The target was a bacterial BrnT family toxin: MYDWDDAKREWTLETRGLDFADMDRFDWESALVANDGRADYGEVRFVAIGLLDGETCVVCYTHRGAGIRIISLRKASRKERNLYHGT

The starting nanobody, numbered sequentially like the target, was: QVQLVESGGGLVQTGDSLRLSCAASGRTSNIFTMGWFRQAPGKERELVAAIIWFLGRTYYADFAKGRFTISRDNAKNMLYLRMSSLKPEDTAVYYCAANVAGIGVLREGDVDYWGQGTQVTVSS

In silico complex, binder last:
């Protein structure tokens, strides 16, 4: 279902306190998804703003086979929180 | 582009079960959510159920909980709706719907692709 680079997962956990594995608890139902607009390496990337354990987070991902590959996970900026909560 | 084609509608009796199918073709790899809407005569089109495609996580309108099951076959790009314990008030045109972006709950306004619809009629 979810895939990722293990080194990136460890780095994100160490530096941001966020674990890609916690995406099982991401609220996709309420998430706002947009195309990233940057088609790097022939792959279309998507950005989702949504709730992870009550925290507004931003996940960048791409579609891979029947699932998605998590590229990055971070807390939302003030602007992104305002966009998400104002919709 | 994505094309959606529904099948499986028909005339059934109260209490019967029926399975609707939706075949997706074209650029389907980027679909975020797929789902079913229905429109009864004289009523607004309403969400029945949706599934976040890559995750398989489902959600249902209140009237569908316990009676309807949405499912997918990723390999065949097929979406299904199994309807059981059908009632006359379930009579409607049922539409397959998909978005690439938008809100995961799949609002009508976020739908990027619609099927042509399949009629379900439930007699007393």
């Amino acid at each position: 279902m979810y895939d990722w680079d293990d080194a990136k997962r460890e780095w994100t956990l160490e530096t941001r306190g966020l674990d890609f594995a916690d995406m099982d608890r991401f609220d996709w139902e309420s998430a706002l998804v947009a195309n990233d607009g940057r088609a790097d390496y022939g792959e279309v990337r998507f950005v989702a703003i949504g709730l992870l354990d009550g925290e507004t987070c931003v996940v960048c991902y791409t579609h891979r086979g029947a699932g998605i590959r998590i590229i990055s996970l971070r807390k939302a900026s003030r602007k992104e929180r305002n966009l998400y909560h104002g919709t | 582009q994505v094309q959606l084609v529904e099948s499986g509608g028909g005339l059934v009796q109260t209490g019967d079960s029926l399975r609707l199918s939706c075949a997706a073709s074209g650029r389907t790899s980027n679909i975020f959510t797929m789902g079913w809407f229905r429109q009864a005569p004289g009523k607004e089109r309403e969400l029945v159920a949706a599934i976040i495609w890559f995750l398989g996580r489902t959600y249902y309108a209140d009237f569908a909980k316990g009676r309807f099951t949405i499912s997918r076959d990723n390999a065949k790009n097929m979406l299904y709706l199994r309807m059981s314990s059908l009632k006359p008030e379930d009579t409607a045109v049922y539409y397959c719907a998909a978005n690439v972006a938008g809100i995961g709950v799949l609002r009508e306004g976020d739908v990027d692709y619609w099927g042509q619809g399949t009629q379900v009629t439930v007699s007393s």

All structures and outcomes here were computed, with no measurement of affinity behind them.

## Step 1: Leu55 and Gly102

The binder received methionine in place of Leu55 and isoleucine in place of Gly102. Leu55, in CDR2, had rested against target Met1, Tyr2 and Trp28, while Gly102, in CDR3, had shared a backbone hydrogen bond with target Val33. Against the starting design, the first reference, the predicted effect was strongly negative. No reliable binding mode emerged. A branched side chain may have obstructed the backbone pairing, though the two replacements could not be separated.

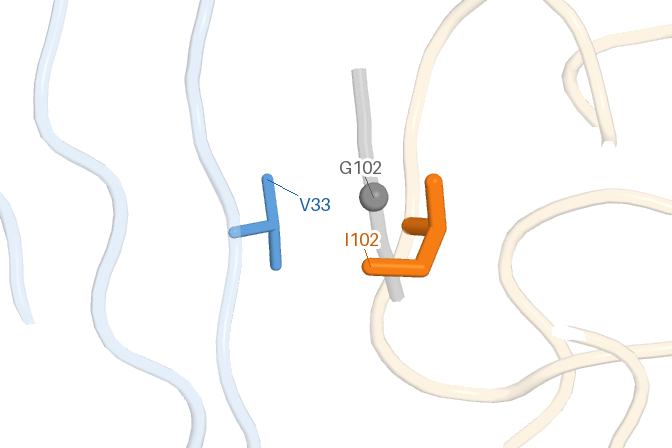
Isoleucine in place of Gly102 beside target Val33, with the old residue gray, the new side chain orange and target residues blue. Each close-up shows one of several predicted models, with close polar atoms joined by dashes; the description keeps to bonds found in a majority of the models.

## Step 2: Leu55 and Ala101

Next came valine in place of Leu55, at the same three-residue patch, and tyrosine in place of CDR3's Ala101, which had grazed target Val33 and Ala34. The predicted effect was again strongly negative, and the binder could not be placed with confidence. Valine may have been too short, or tyrosine too bulky beside the target strand.

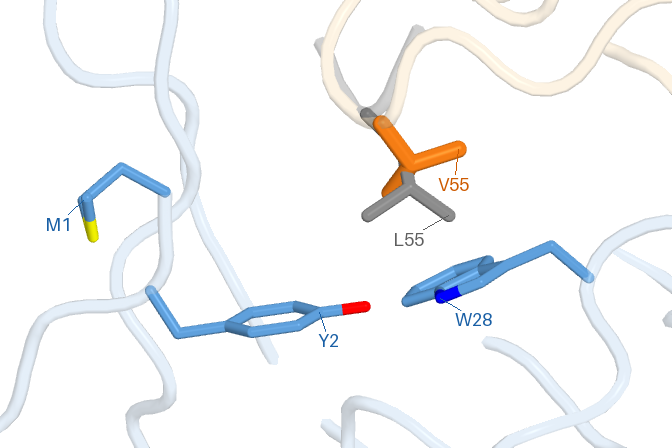
Valine in place of Leu55, with target Met1, Tyr2 and Trp28.

## Step 3: Ile103

Arginine went in place of Ile103, a CDR3 residue that had leaned on target Ser30. The predicted effect was positive, and this design became the reference. Arg103 hydrogen-bonded to target Thr87 and the backbones of Ser30 and Tyr84, and lay against Leu32, Tyr84 and Thr87. The gain probably came from pairing a long aliphatic stem with a guanidinium group, which could reach acceptors that isoleucine had no means of using.

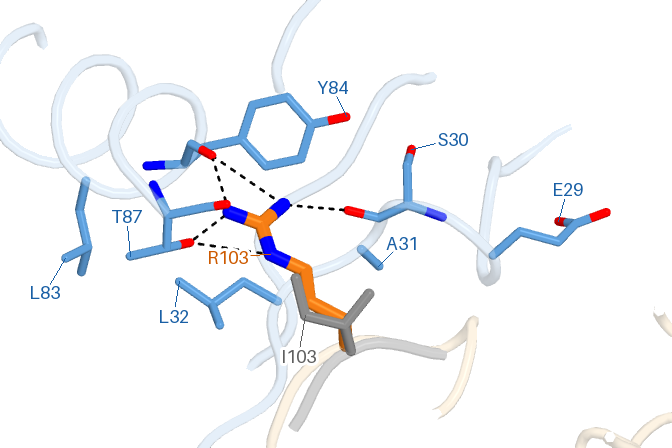
Arginine in place of Ile103, with target Ser30, Leu32, Tyr84 and Thr87.

## Step 4: Ser29 and Trp53

The binder took aspartate in place of Ser29 in CDR1 and valine in place of Trp53 in CDR2. The serine had only brushed target His63, and the tryptophan had made no persistent contact. With a positive predicted effect, both were carried into the new reference. Asp29 stayed marginal and Val53 stayed off the target, although binder Ala101 settled against target Ala34. The direct contacts did not explain the gain.

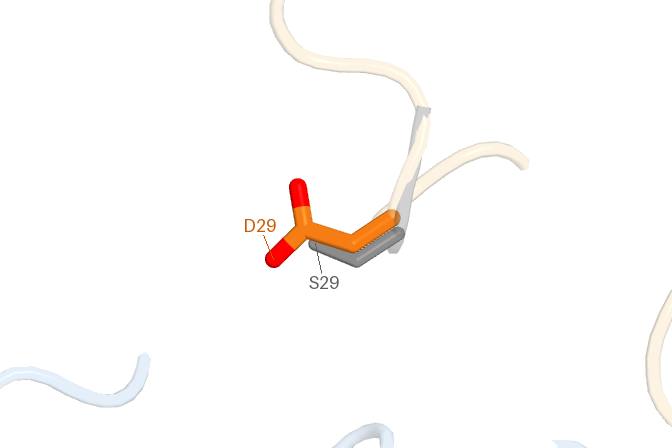
Aspartate in place of Ser29, with no target residue near enough to draw.

## Step 5: Asn30 and Val100

This step put aspartate in place of Asn30 in CDR1 and leucine in place of Val100 in CDR3. Both original residues had touched target Phe46, and Asn30 also His63. The pair had a strongly negative predicted effect. Asp30 kept its neighbours, but Leu100 only skimmed target Val33 and Phe46, and binder Ile52 lost contact with target Glu29. A charge against the aromatic patch or a poorly fitting leucine could have been responsible.

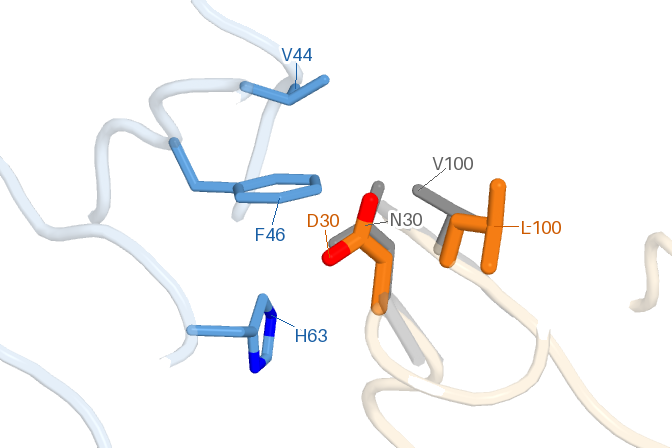
Aspartate in place of Asn30 and leucine in place of Val100, with target Val44, Phe46 and His63.

## Step 6: Gly102 and Gly104

CDR3 was given proline in place of Gly102 and alanine in place of Gly104. These glycines had paired with the target backbone at Val33 and Glu29, respectively. The predicted effect was heavily negative, leaving no dependable model of the complex. Proline lacks an amide hydrogen, and both replacements restrict backbone angles, so the loop may have lost the shape needed for pairing.

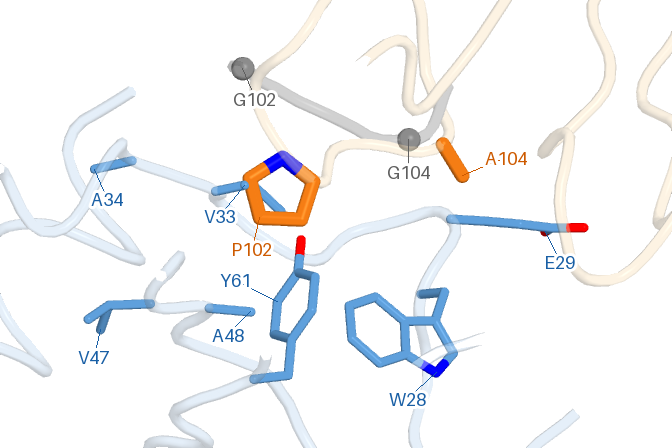
Proline in place of Gly102 and alanine in place of Gly104, overlaid on the earlier pose near target Trp28, Glu29 and Val33.

## Step 7: Asn30 and Phe32

Leucine in place of Asn30 was combined with glycine in place of Phe32. In CDR1, the asparagine had met target Phe46 and His63, and the phenylalanine had covered Trp28 and Val33. Together they had a strongly negative predicted effect, and the binder's position became uncertain. Deleting the ring plausibly removed important hydrophobic packing, although the leucine may also have contributed.

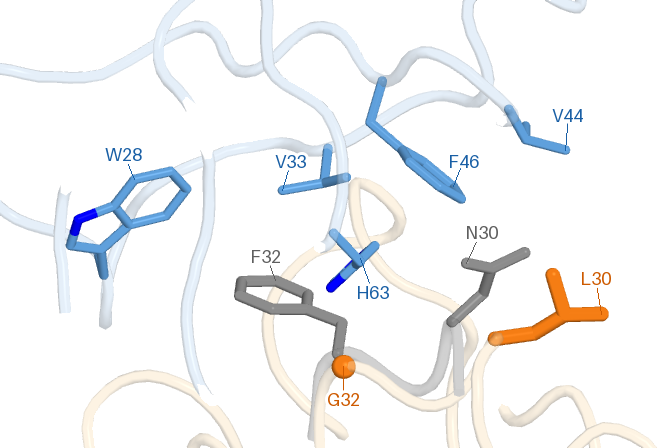
Leucine in place of Asn30 and glycine in place of Phe32, overlaid on the earlier pose near target Trp28, Val33, Phe46 and His63.

## Step 8: Arg103 and Val105

The replacements were lysine in place of Arg103 and isoleucine in place of Val105. Arginine had hydrogen-bonded to target Ser30, Tyr84 and Thr87, while valine had touched Glu29 and paired with its backbone. The predicted effect was negative. Ile105 preserved valine's contacts, but Lys103 retained only packing against target Leu32. Lysine's single amine therefore seemed a poor substitute for the branched guanidinium, despite the shared charge.

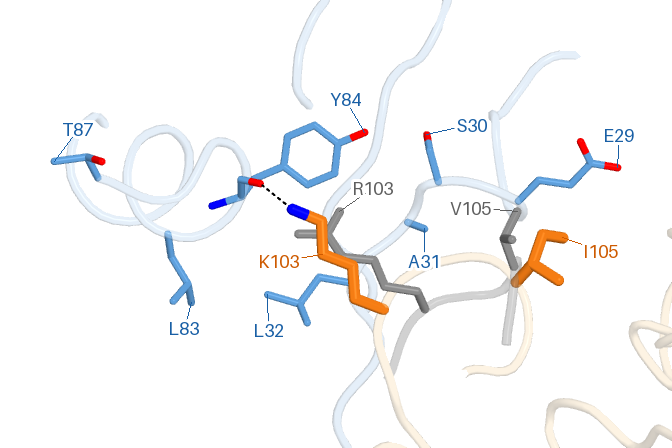
Lysine in place of Arg103 and isoleucine in place of Val105, with target Glu29, Ser30, Leu32, Tyr84 and Thr87.

## Step 9: Phe54 and Val105

Here the binder had tryptophan in place of Phe54 and arginine in place of Val105. The CDR2 phenylalanine had nestled among target Trp28, His63, Gly67 and Ile68, and the valine against Glu29. The predicted effect was roughly neutral, so the reference stood.

Trp54 kept target Trp28 and Ile68 but traded His63 and Gly67 for Tyr2. Arg105 added a salt bridge to target Glu29, while binder Ile52 and Ala101 lost their packing against target Glu29 and Ala34. Gains and losses may have cancelled.

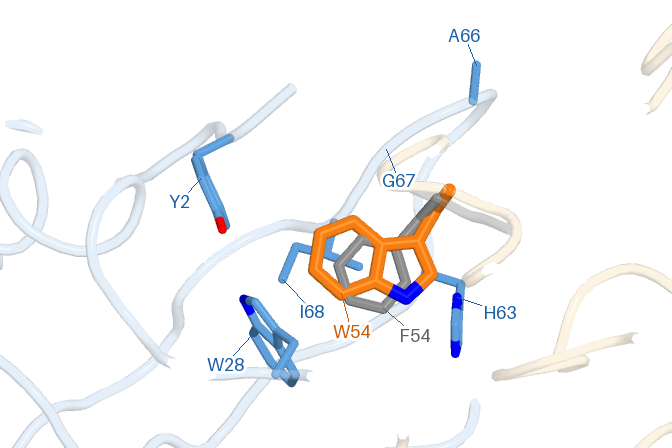
Tryptophan in place of Phe54, with target Tyr2, Trp28, His63, Gly67 and Ile68.

## Step 10: Gly104

Histidine was tried in place of Gly104, whose backbone had bonded to that of target Glu29. This alone had a strongly negative predicted effect, with no convincing docked arrangement. The loop probably needed glycine's small size or unusual backbone freedom here, which would also fit the alanine variant in step 6.

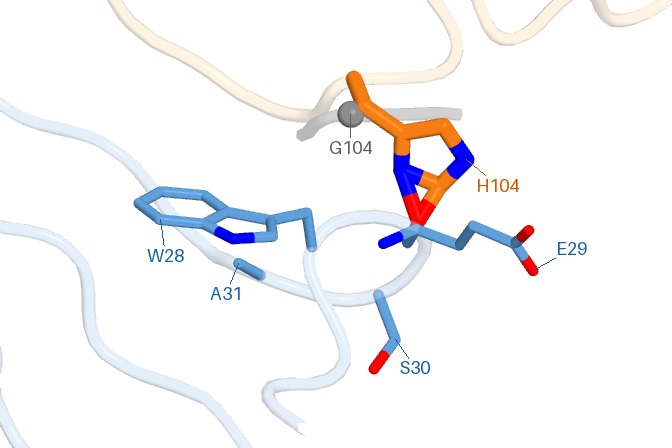
Histidine in place of Gly104, with target Trp28, Glu29, Ser30 and Ala31.

## Step 11: Arg57

In CDR2, aspartate went in place of Arg57, the salt-bridge partner of target Glu29. The predicted effect proved strongly negative, and no trustworthy complex was obtained. Reversing the charge likely turned an attraction into repulsion between two carboxylates.

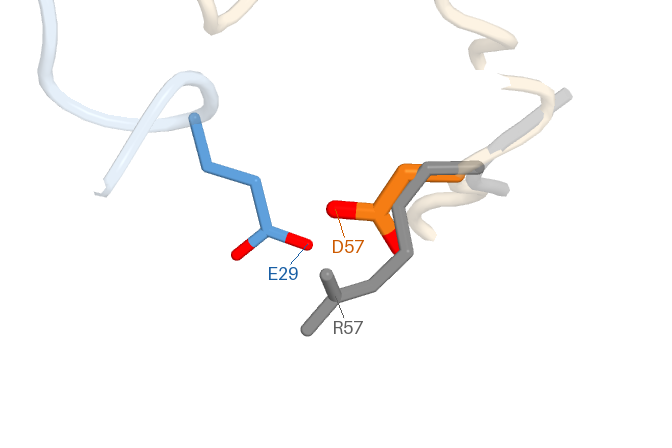
Aspartate in place of Arg57, overlaid on the earlier pose beside target Glu29.

## Step 12: Val100 and Arg103

Leucine in place of Val100 and lysine in place of Arg103 were now tried together. Valine had contacted target Phe46, and arginine had linked Ser30, Tyr84 and Thr87. The combination's predicted effect was negative. Leu100 again made only glancing contacts, Lys103 bonded only to target Thr87, and binder Gly104 lost its backbone bond to target Glu29. Both replacements thinned the interface, so either might have carried the cost.

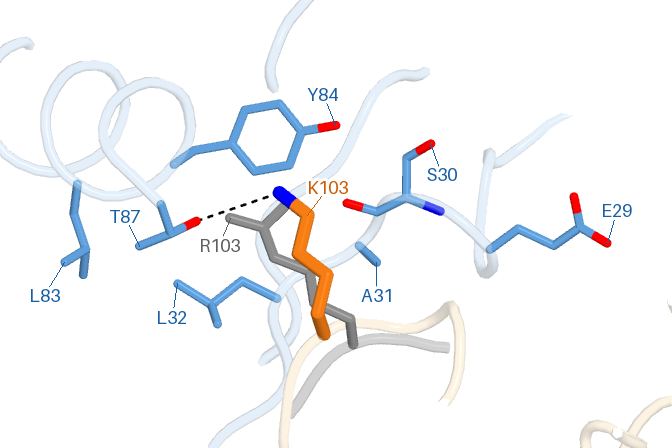
Lysine in place of Arg103, with target Ser30, Leu32, Tyr84 and Thr87.

## Step 13: Ala101 and Gly102

CDR3 received lysine in place of Ala101 and leucine in place of Gly102. Alanine had sat against target Val33 and Ala34, and glycine had paired with the Val33 backbone. A strongly negative predicted effect followed, without a well-defined binding mode. As suspected in steps 1 and 2, larger side chains probably kept this stretch from approaching the target strand.

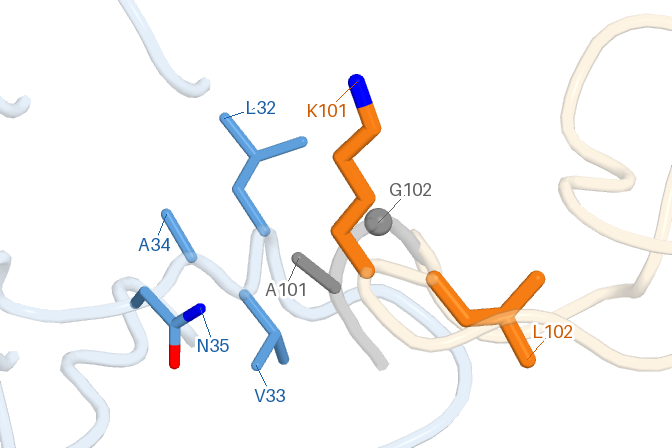
Lysine in place of Ala101 and leucine in place of Gly102, along target Leu32 to Asn35.

## Step 14: Tyr59 and Val100

This step introduced leucine in place of Tyr59 in CDR2 and glutamate in place of Val100. Tyrosine had by then only brushed target Glu29, while valine had rested on Phe46. The predicted effect was positive, making this the reference.

Leu59 packed against target Glu29, and Glu100 kept the Phe46 contact, although binder Gly104 lost its backbone bond to Glu29. Leucine may have fitted more snugly at 59, and glutamate's methylenes may have met the ring better than Leu100 had. Neither replacement could be credited alone.

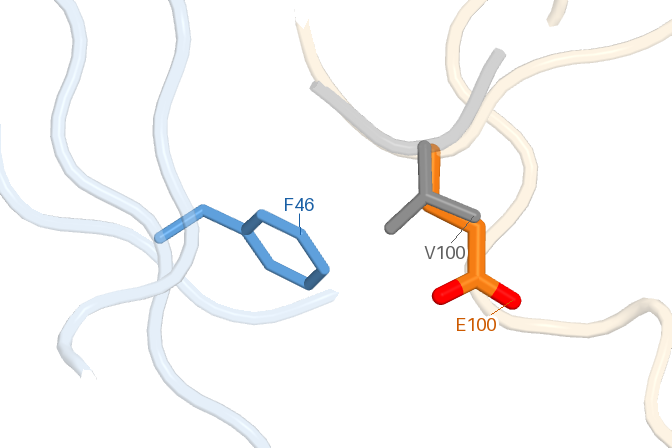
Glutamate in place of Val100, beside target Phe46.

## Step 15: Phe54 and Gly102

Glutamine in place of Phe54 came with tryptophan in place of Gly102. The ring had contacted target Trp28, His63, Gly67 and Ile68, and the glycine had bonded to Val33. The predicted effect was heavily negative, and the docking was unresolved. A polar amide may have suited the largely hydrophobic patch poorly, while an indole could have crowded the backbone pairing.

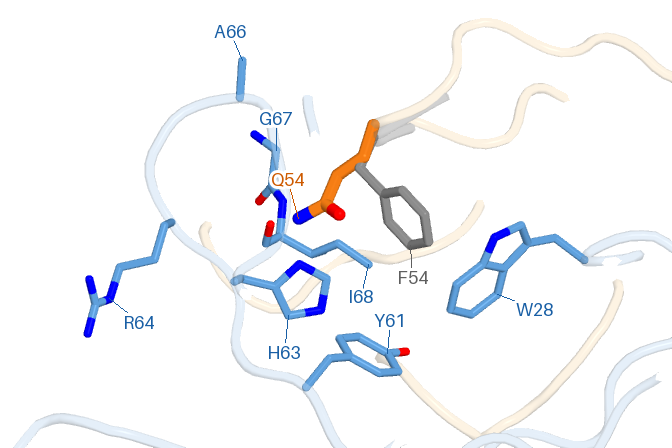
Glutamine in place of Phe54, overlaid on the earlier pose among target Trp28, His63, Gly67 and Ile68.

## Step 16: Phe32 and Phe54

The binder was given tryptophan in place of Phe32 and, again, glutamine in place of Phe54. Both rings had touched target Trp28, with Phe32 also reaching Val33. Here too the predicted effect was strongly negative, with no reliable placement. Enlarging one ring and removing the other plausibly disrupted the packing around Trp28.

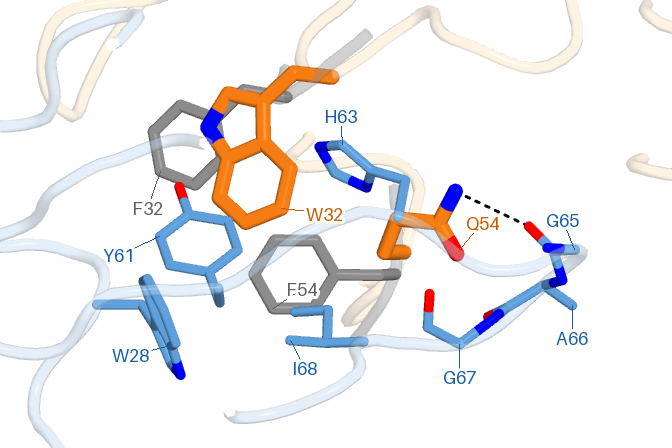
Tryptophan in place of Phe32 and glutamine in place of Phe54, with target Trp28, Tyr61, His63 and Ile68.

## Step 17: Arg103

Isoleucine returned in place of Arg103, which had hydrogen-bonded to target Ser30, Tyr84 and Thr87. The reversion had a strongly negative predicted effect. Ile103 merely grazed target Glu29, Ser30 and Ala31. Binder Phe54 also exchanged target His63 for Tyr2, and binder Arg57 lost its packing against Glu29, suggesting that Arg103 had helped seat the wider interface.

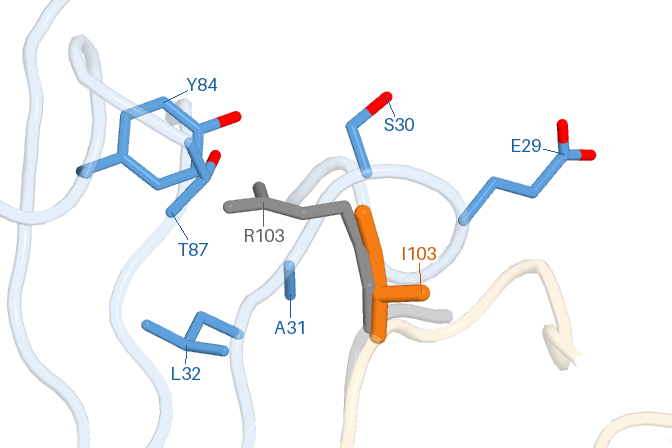
Isoleucine in place of Arg103, with target Glu29, Ser30, Ala31, Tyr84 and Thr87.

## Step 18: Ala101 and Arg103

Aspartate went in place of Ala101, which had touched target Val33 and Ala34, and histidine in place of Arg103, the partner of target Ser30, Tyr84 and Thr87. Their predicted effect was strongly negative, and no credible complex formed. Aspartate may have pressed a charge against nonpolar side chains, while histidine probably lacked arginine's reach.

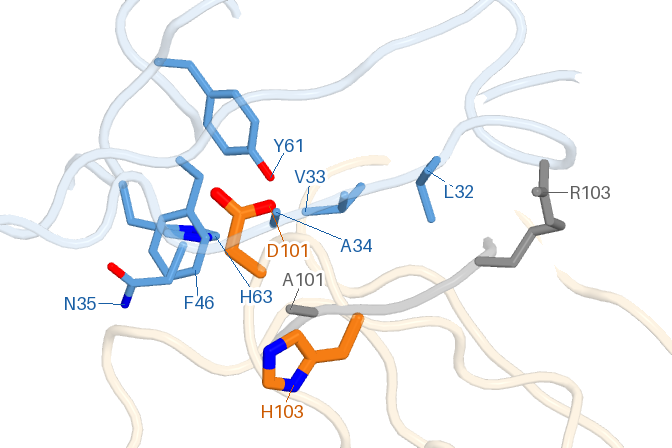
Aspartate in place of Ala101 and histidine in place of Arg103, overlaid on the earlier pose near target Leu32, Val33 and Ala34.

## Step 19: Phe32 and Arg107

Methionine in place of Phe32 was paired with tyrosine in place of Arg107. Phenylalanine had spanned target Trp28 and Val33, whereas the CDR3 arginine had scarcely reached Thr87. The predicted effect was strongly negative. Met32 kept only Val33, Tyr107 made no lasting contact, and binder Arg103 lost its hold on target Tyr84 and Thr87. Either the missing ring or a shift in CDR3 could have loosened the fit.

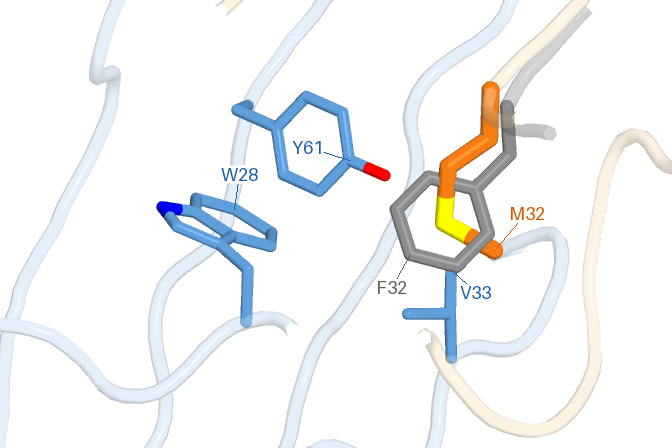
Methionine in place of Phe32, with target Trp28, Val33 and Tyr61.

## The resulting design

The reference from step 14 was the best overall, with a strongly positive predicted effect relative to the start. It carried Asp29, Val53, Leu59, Glu100 and Arg103: QVQLVESGGGLVQTGDSLRLSCAASGRTDNIFTMGWFRQAPGKERELVAAIIVFLGRTLYADFAKGRFTISRDNAKNMLYLRMSSLKPEDTAVYYCAANEAGRGVLREGDVDYWGQGTQVTVSS

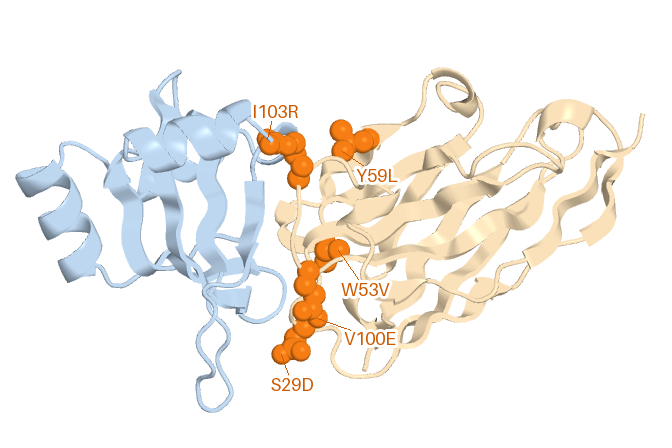
The final complex, with the target pale blue, the binder pale orange and side chains differing from the start as orange spheres.

The predictions favored a CDR3 lying close along the target, with binder Gly102, Gly104 and Val105 bonded backbone to backbone with target Val33, Ala31 and Glu29. Small residues were preferred at 101, 102 and 104, whereas 105 kept its bond with other side chains. The clearest side-chain preference was arginine at 103, reaching target Ser30, Tyr84 and Thr87, supported by both its introduction and its reversion.

They also favored aromatic rings at binder positions 32 and 54 around target Trp28, backed by hydrophobic Ile52 and Leu55, although the evidence for the rings came from paired replacements. Target Glu29 was best met by binder Arg57, with Leu59 alongside, and target Phe46 by binder Asn30 and Glu100. On these predictions, the things to avoid were added bulk at 101, 102 or 104, an acid at 57, loss of either aromatic ring, and isoleucine, lysine or histidine at 103.